# A nanobody on a helical face of anti-sigma F factor antagonist

The surface that this nanobody covered on anti-sigma F factor antagonist was mostly one face of a helix, where acidic side chains and arginines surrounded an exposed valine.

Target sequence: MNLEFCKKGNILIITLCGELDHNSAEEVRVRVDDRIDRDNIKKAVLDFSRVTFMDSSGIGAVLGRYKKLSNKGGMLCIAMPNKNVSRIFELAGLYKIIKNYDTVDEAVRCI

Starting nanobody: EVQLVESGGGLVQAGGSLRLSCVASGIGANLDHMAWYRQPPGNERDWVATIYRDRTFYADSVKGRFTVSRDNAKNTLYLQMNSLEPEDTATYYCWDSPNKIWGQGTLVTVSS

Folding the sequences together gives this model.
């Protein structure tokens, strides 16, 4: 699992690359939370375009970051999950509270 | 309050090694969640490595060359830097994540 960080204005773009499973979910939690705290981020986009596989550990990683940003008065959204990942998120009810966008640019404009 | 003091920087030739230290002190100091960053001249701070409990994570540019470790008895975080290249030239900072505190930095210069 590789992570890439980029900012567009006050919005942190977090690009996830590879497989999001039990082992990699811990790295995602630690590194994303550190970057949020380092830069006092309130708005973020999780870019799933390069995520090839995800299990249920990915749901917890996303919800935890959502709660962290919400507690700071901010927001989190998702961009470009593949069909399998998106189905997992939909079945878990995640889209009831976290919006999904077709592109990162759309996500940035809407949050 | 937590305070961080880096040391061990200096001038080293390409291919050489250097060990940086970051001493943490003050009430609430611990080494369970710490990171190393570096700021090349005229650039922003870049992430180098993180230690979180029993896990370590490294930037791709330093994997296999840099190792983070700690000595809890001395409240000291270490960065062992091997096979140094001129591109590793930067001021190196330690970061304490729970307290959101930076050290003052220690300069590493790698000459060709």
């Amino acid at each position: 699992m590789n992570l890439e960080f980029c900012k567009k204005g006050n919005i942190l773009i977090i690009t996830l690359c590879g497989e999001l499973d039990h082992n990699s979910a811990e790295e995602v939690r630690v590194r994303v939370d550190d970057r949020i705290d380092r830069d006092n981020i309130k708005k973020a986009v999780l870019d799933f375009s390069r995520v090839t596989f995800m299990d249920s550990s990915g749901i917890g990683a996303v919800l935890g970051r959502y709660k962290k940003l919400s507690n700071k008065g901010g927001m989190l959204c998702i961009a470009m999950p593949n069909k399998n990942v998106s189905r997992i998120f939909e079945l878990a009810g995640l889209y009831k509270i976290i919006k999904n966008y077709d592109t990162v640019d759309e996500a940035v404009r809407c949050i | 309050e937590v305070q961080l003091v880096e040391s061990g920087g200096g001038l080293v030739q390409a291919g050489g090694s250097l060990r940086l230290s970051c001493v943490a002190s003050g009430i609430g100091a611990n080494l369970d969640h710490m990171a190393w960053y570096r700021q090349p001249p005229g650039n922003e701070r870049d992430w180098v490595a993180t230690i979180y409990r029993d896990r370590t994570f490294y930037a791709d540019s330093v994997k296999g060359r840099f190792t983070v470790s700690r000595d809890n008895a001395k409240n000291t975080l270490y960065l062992q830097m091997n096979s140094l290249e001129p591109e590793d030239t930067a001021t190196y900072y330690c970061w304490d994540s729970p307290n959101k505190i930076w050290g003052q930095g220690t300069l590493v210069t790698v000459s060709s």

Nothing was measured: the structures were computed, and each effect on binding was judged from how a structure prediction model rated the interface. Residues are numbered sequentially along each chain, without an antibody numbering scheme.

The nanobody's CDR2 loop covered target N23, E26, E27 and V30, while CDR1 met target V30 and D34. CDR3 reached target D34, D37 and R38, and framework aromatics lay against target R31 and R38. A script made each candidate from the best design so far, here called the working design.

## CDR2 and the edge of CDR3

The first candidate combined F57L and K100F. Binder F57 had rested on target E27 and V30, and binder K100 had formed a salt bridge with target D37, close to the like charge of target K72. With the starting design as the baseline, the pair sharply lowered predicted affinity. The model found no convincing placement for the nanobody. Losing the ring, the salt bridge or both may have been responsible.

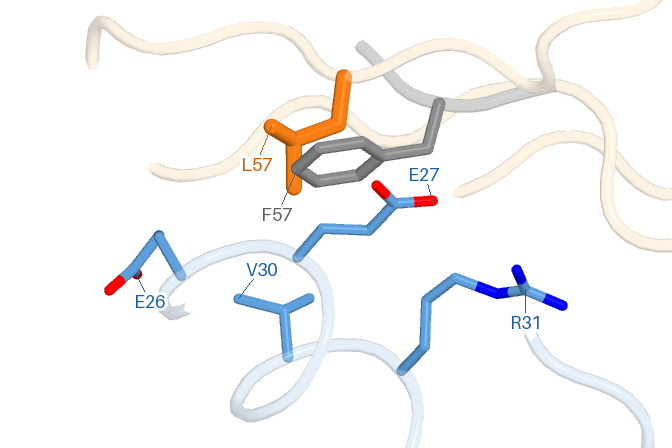
F57L near target E26, E27, V30 and R31, with the old side chain in gray, the new one in orange and target residues in blue. Each close-up shows one of several predicted models, with close polar atoms joined by dashes; the text counts only contacts that most of the models share.

Y52F and F57W exchanged both CDR2 aromatics. Binder Y52 had lain against target E26 and V30, and F57 against E27 and V30. The computed call was that binding went up, and this became the working design. F52 kept the tyrosine's contacts, while W57 added target E26 to those of its predecessor. The broader indole plausibly covered more of the helix, although either replacement could have contributed.

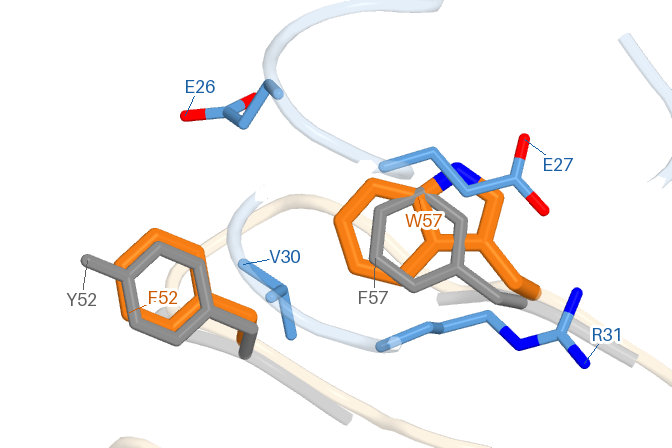
Y52F and F57W beside target E26, E27, V30 and R31.

## CDR2 over target E26 and V30

F52I and R55K replaced the ring on target E26 and V30 and the arginine salt-bridged to E26. The predictions suggested that the pair left affinity far lower. No reliable binding arrangement emerged. Isoleucine lacks a flat face, and lysine keeps the charge without arginine's spread of hydrogen-bond donors, so shape may have mattered at either position.

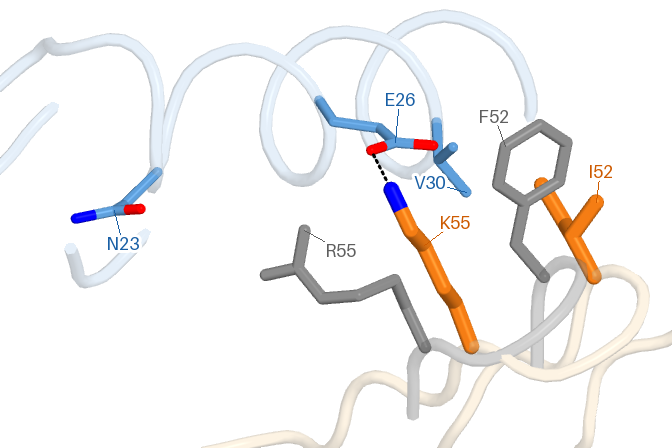
F52I and R55K with target N23, E26 and V30.

Another candidate paired T50L with R55K. Binder T50 had only grazed target V30 and D34, while R55 had paired with target E26. These replacements were predicted to weaken binding greatly. Yet L50 packed against V30, and K55 lay against E26 and kept the salt bridge. The contacts did not explain the loss.

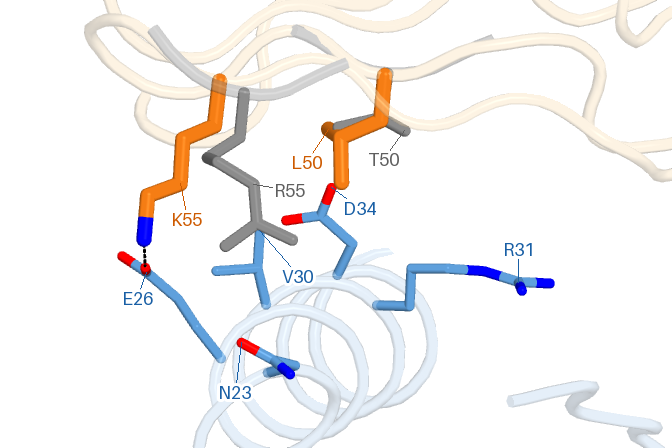
T50L and R55K with target N23, E26, V30, R31 and D34.

T50S and F52Y trimmed the lightly engaged threonine and restored a hydroxyl to the ring on target E26 and V30. With both, modelled binding came out much weaker than for the working design. S50 brushed target V30, R31 and D34, and Y52 touched target R29 as well as E26 and V30. No lost contact accounted for this, though the threonine's methyl group may have supported the nanobody's own structure.

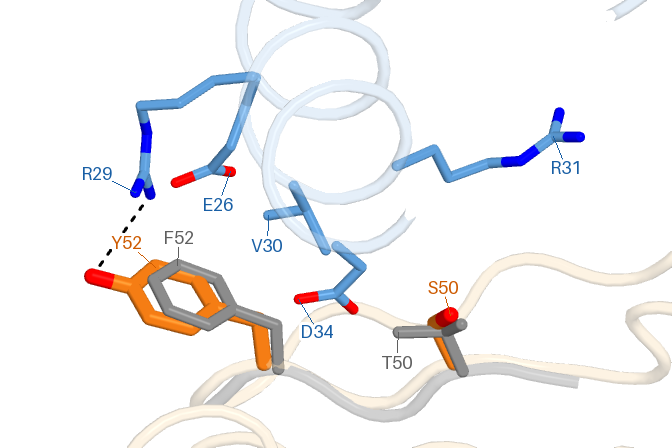
T50S and F52Y with target E26, R29, V30, R31 and D34.

F52L and R55T removed the ring over target E26 and V30 and the positive partner of E26. Given these replacements, the model expected greatly diminished binding. The nanobody adopted a different orientation, in which neither new residue held a consistent contact. The original pair had probably helped to locate CDR2 on the helix.

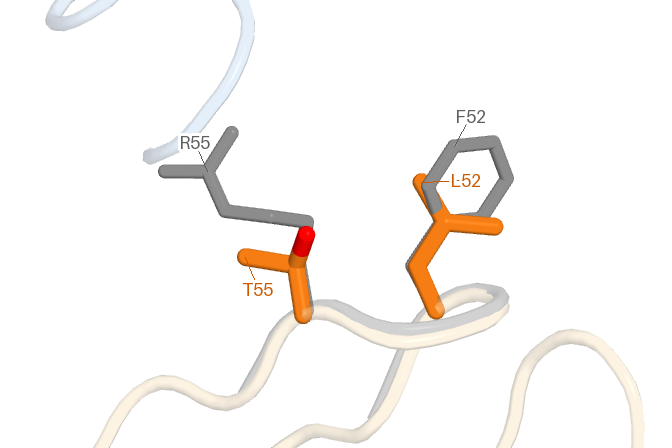
F52L and R55T, with the earlier binder laid onto the candidate's pose and no target residue near enough to draw.

T50S and R55V changed the threonine skimming target V30 and D34 and the arginine paired with target E26. Against the working design, they lowered computed affinity steeply. The nanobody could not be placed with confidence. Valine cannot form a salt bridge, which offered one explanation, but T50S may have shared the cost.

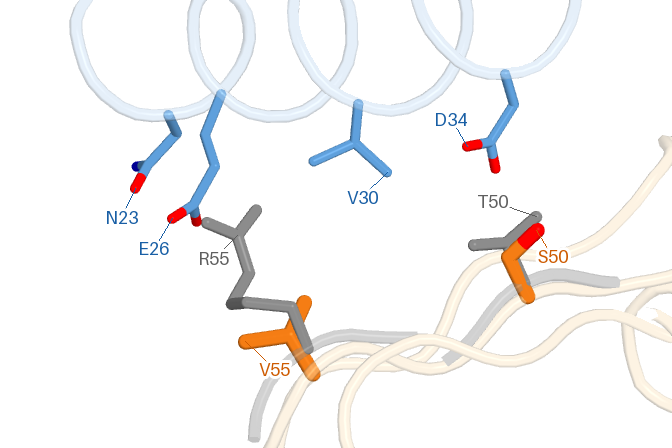
T50S and R55V, laid onto the earlier design's pose, with target N23, E26, V30 and D34.

T50I and F52M altered the slight contact with target V30 and D34 and the ring against target E26 and V30. The prediction this time was that binding fell a long way. The geometry of the complex was uncertain. Flexible methionine may have been a poor substitute for a rigid ring, or isoleucine may have crowded its neighbours.

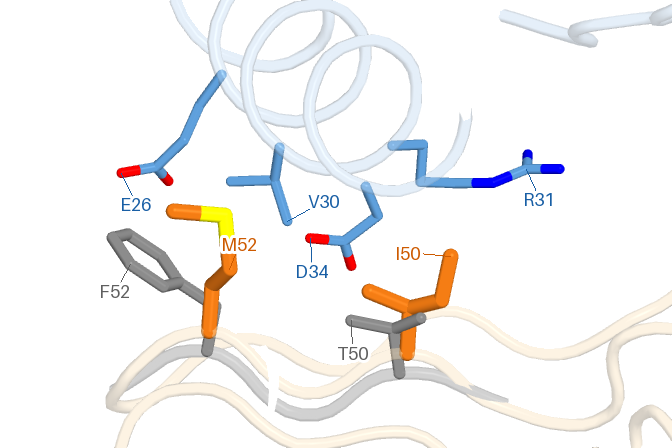
T50I and F52M, laid onto the earlier design's pose, with target E26, V30, R31 and D34.

F52I and R55G put a branched chain where the ring had met target E26 and V30, and removed the side chain bridging to E26. In the model, they left affinity much lower. The nanobody sat differently, with neither position steadily touching the target. This again suggested that one or both original residues helped set its orientation.

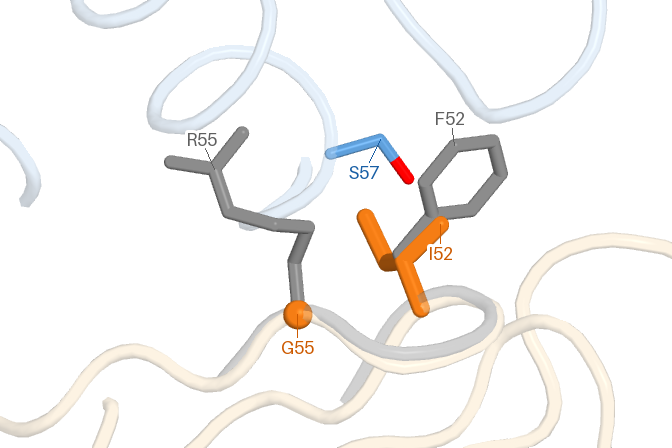
F52I and R55G, with the earlier binder laid onto the candidate's pose and target S57 drawn.

T50W and F52L added a ring where threonine had scarcely reached target V30 and D34, and removed the one on target E26 and V30. The pair severely weakened predicted binding. No dependable placement was found. Tryptophan may have been too bulky, since little contact with the target need not mean spare room, and the missing ring at 52 may also have mattered.

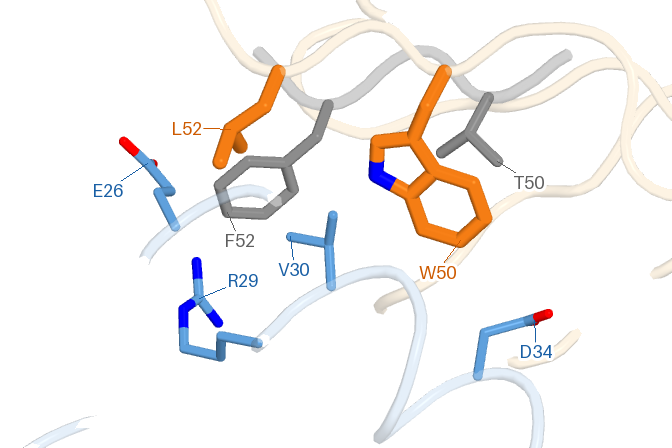
T50W and F52L with target E26, R29, V30 and D34.

## The CDR loops from target E26 to D34

F52H and S97G came together. Binder F52 had covered target E26 and V30, and binder S97 had hydrogen-bonded to target D34. With these replacements, predicted binding came out stronger than for the working design, and both were carried forward.

H52 retained the packing and added a hydrogen bond to E26, as suits a polar ring lying between a valine and a carboxylate. G97 gave up the serine's hydrogen bond and only brushed target D34 and D37, but binder W95 now packed against D34 and hydrogen-bonded to it. Binder R55 also gained a hydrogen bond to the backbone of target N23. Glycine may have let the tryptophan settle closer, although the two replacements' effects could not be separated.

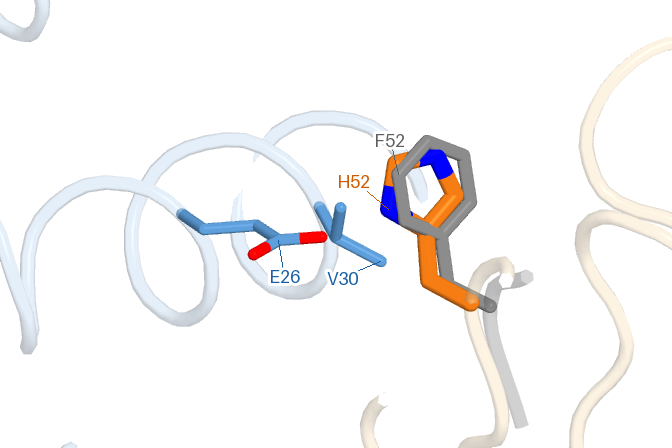
F52H beside target E26 and V30.

T50S and R55S followed. Binder T50 had grazed target V30, R31 and D34, while R55 had hydrogen-bonded to target N23 and bridged to E26. Given this pair, the expected binding was much diminished. The model settled on no clear arrangement, perhaps because serine at 55 had neither arginine's reach nor its charge.

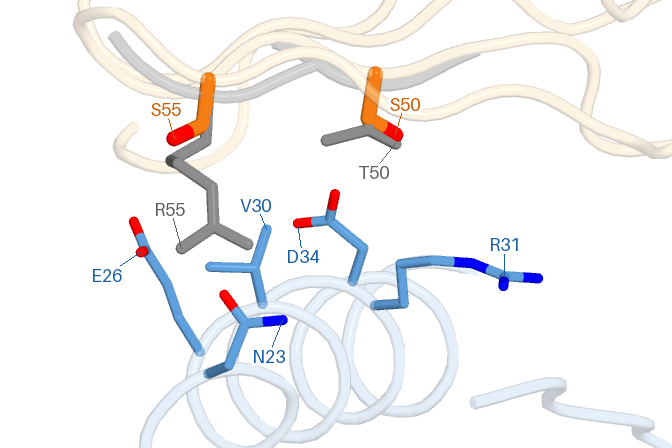
T50S and R55S, laid onto the earlier design's pose, with target N23, E26, V30, R31 and D34.

H33S and W57N replaced rings with small polar groups. Binder H33 had touched target V30 and D34, hydrogen-bonding to the latter, and W57 had spanned target E26, E27 and V30. Relative to the working design, the pair lowered predicted affinity markedly. No trustworthy complex resulted, plausibly because much of the cover around V30 was gone.

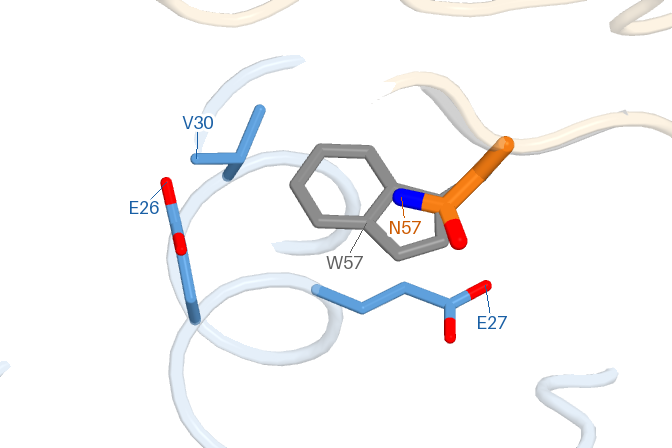
W57N, laid onto the earlier design's pose, with target E26, E27 and V30.

T50R and W57F changed the threonine bordering target V30, R31 and D34 and the indole over target E26, E27 and V30. The model's call was that binding dropped sharply. The nanobody's position was unresolved. Arginine may have been crowded or repelled by target R31, and the smaller ring may have surrendered some packing.

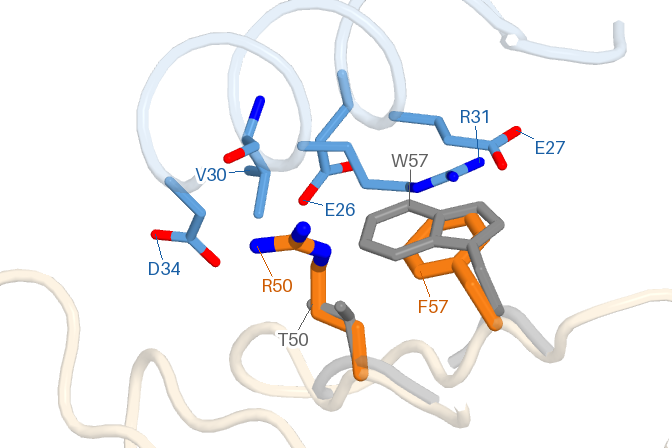
T50R and W57F, laid onto the earlier design's pose, with target E26, E27, V30, R31 and D34.

H33Y and H52N replaced the histidines that had flanked target V30 and hydrogen-bonded to target D34 and E26, respectively. By the computation, they left affinity far lower. No secure placement remained. Both new residues can donate hydrogen bonds, so the size and shape of the donor probably mattered at one position or both.

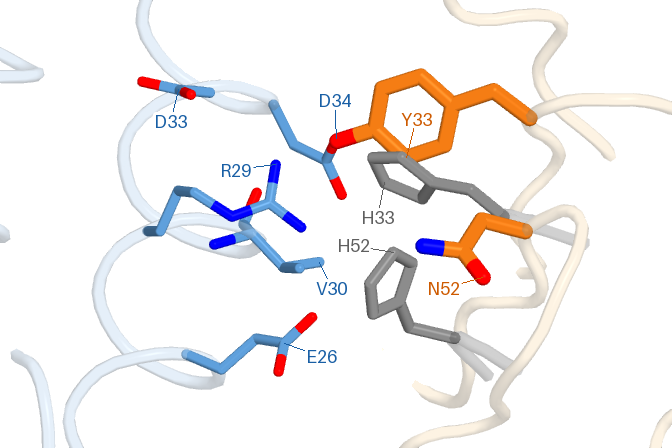
H33Y and H52N with target E26, R29, V30, D33 and D34.

H33I and W95D changed the hydrogen-bond partners of target D34. Binder H33 had also lain on target V30, and W95 on target D37 and R38. The pair weakened modelled binding heavily. The predicted complex was too uncertain to interpret. Isoleucine's side chain cannot donate a hydrogen bond, and an aspartate near D34 and D37 would likely be repelled.

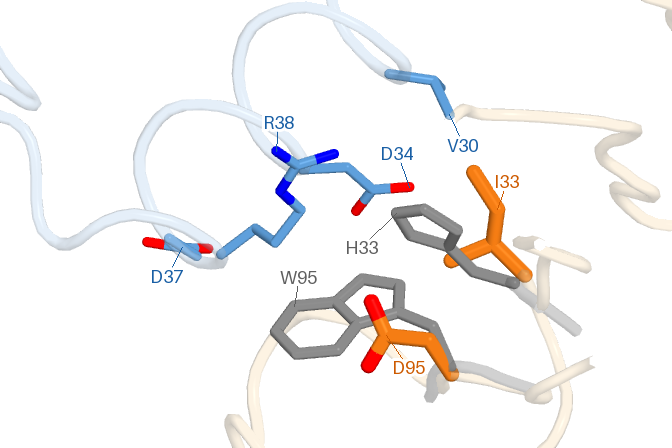
H33I and W95D, laid onto the earlier design's pose, with target V30, D34, D37 and R38.

R55V and G97E replaced the arginine holding target N23 and E26 and the glycine skirting target D34 and D37. With them, computed binding came out far weaker than for the working design. The model offered no firm placement. Both replacements made the nanobody more negative, which probably suited this acidic face poorly.

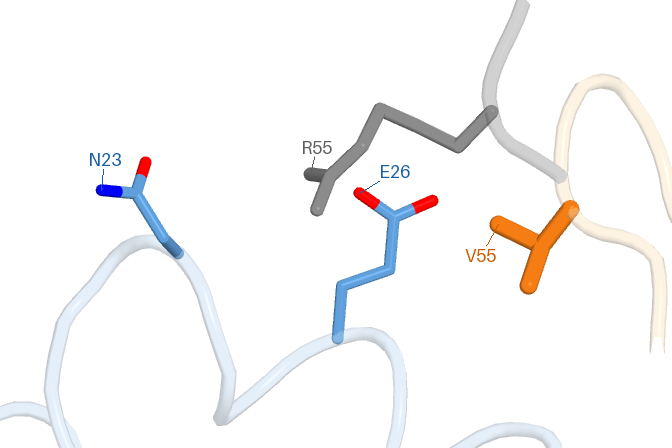
R55V with target N23 and E26.

## The whole interface

The best design overall came from the F52H and S97G candidate. It differed from the start by Y52H, F57W and S97G, and had far better predicted binding and a confidently modelled interface.

Final nanobody: EVQLVESGGGLVQAGGSLRLSCVASGIGANLDHMAWYRQPPGNERDWVATIHRDRTWYADSVKGRFTVSRDNAKNTLYLQMNSLEPEDTATYYCWDGPNKIWGQGTLVTVSS

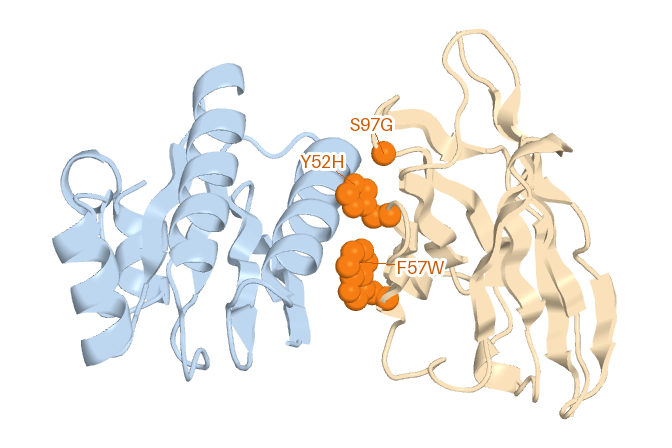
The final complex, with the target in pale blue, the binder in pale orange and side chains that differ from the start as orange spheres.

Because replacements came in pairs, preferences at single positions remained inferences. The predictions favored rings around target V30, with hydrogen-bond donors facing the nearby carboxylates: binder H33 toward D34, H52 toward E26, and a broad W57 across E26 and E27. They also favored arginine at binder 55 for target N23 and E26, and tryptophan at 95 for target D34, accompanied by glycine at 97. Binder K100 paired with target D37. The framework completed the site without being varied, with W47 against target R31, and Y37, W102 and the backbone of R45 against target R38.

The predictions disfavored every candidate that removed a ring from binder 33, 52, 57 or 95, replaced R55, or introduced an acid near target D34 and D37. They also favored leaving binder T50 alone: although it hardly touched the target, every candidate that changed it, to a larger residue or a smaller one, fared far worse.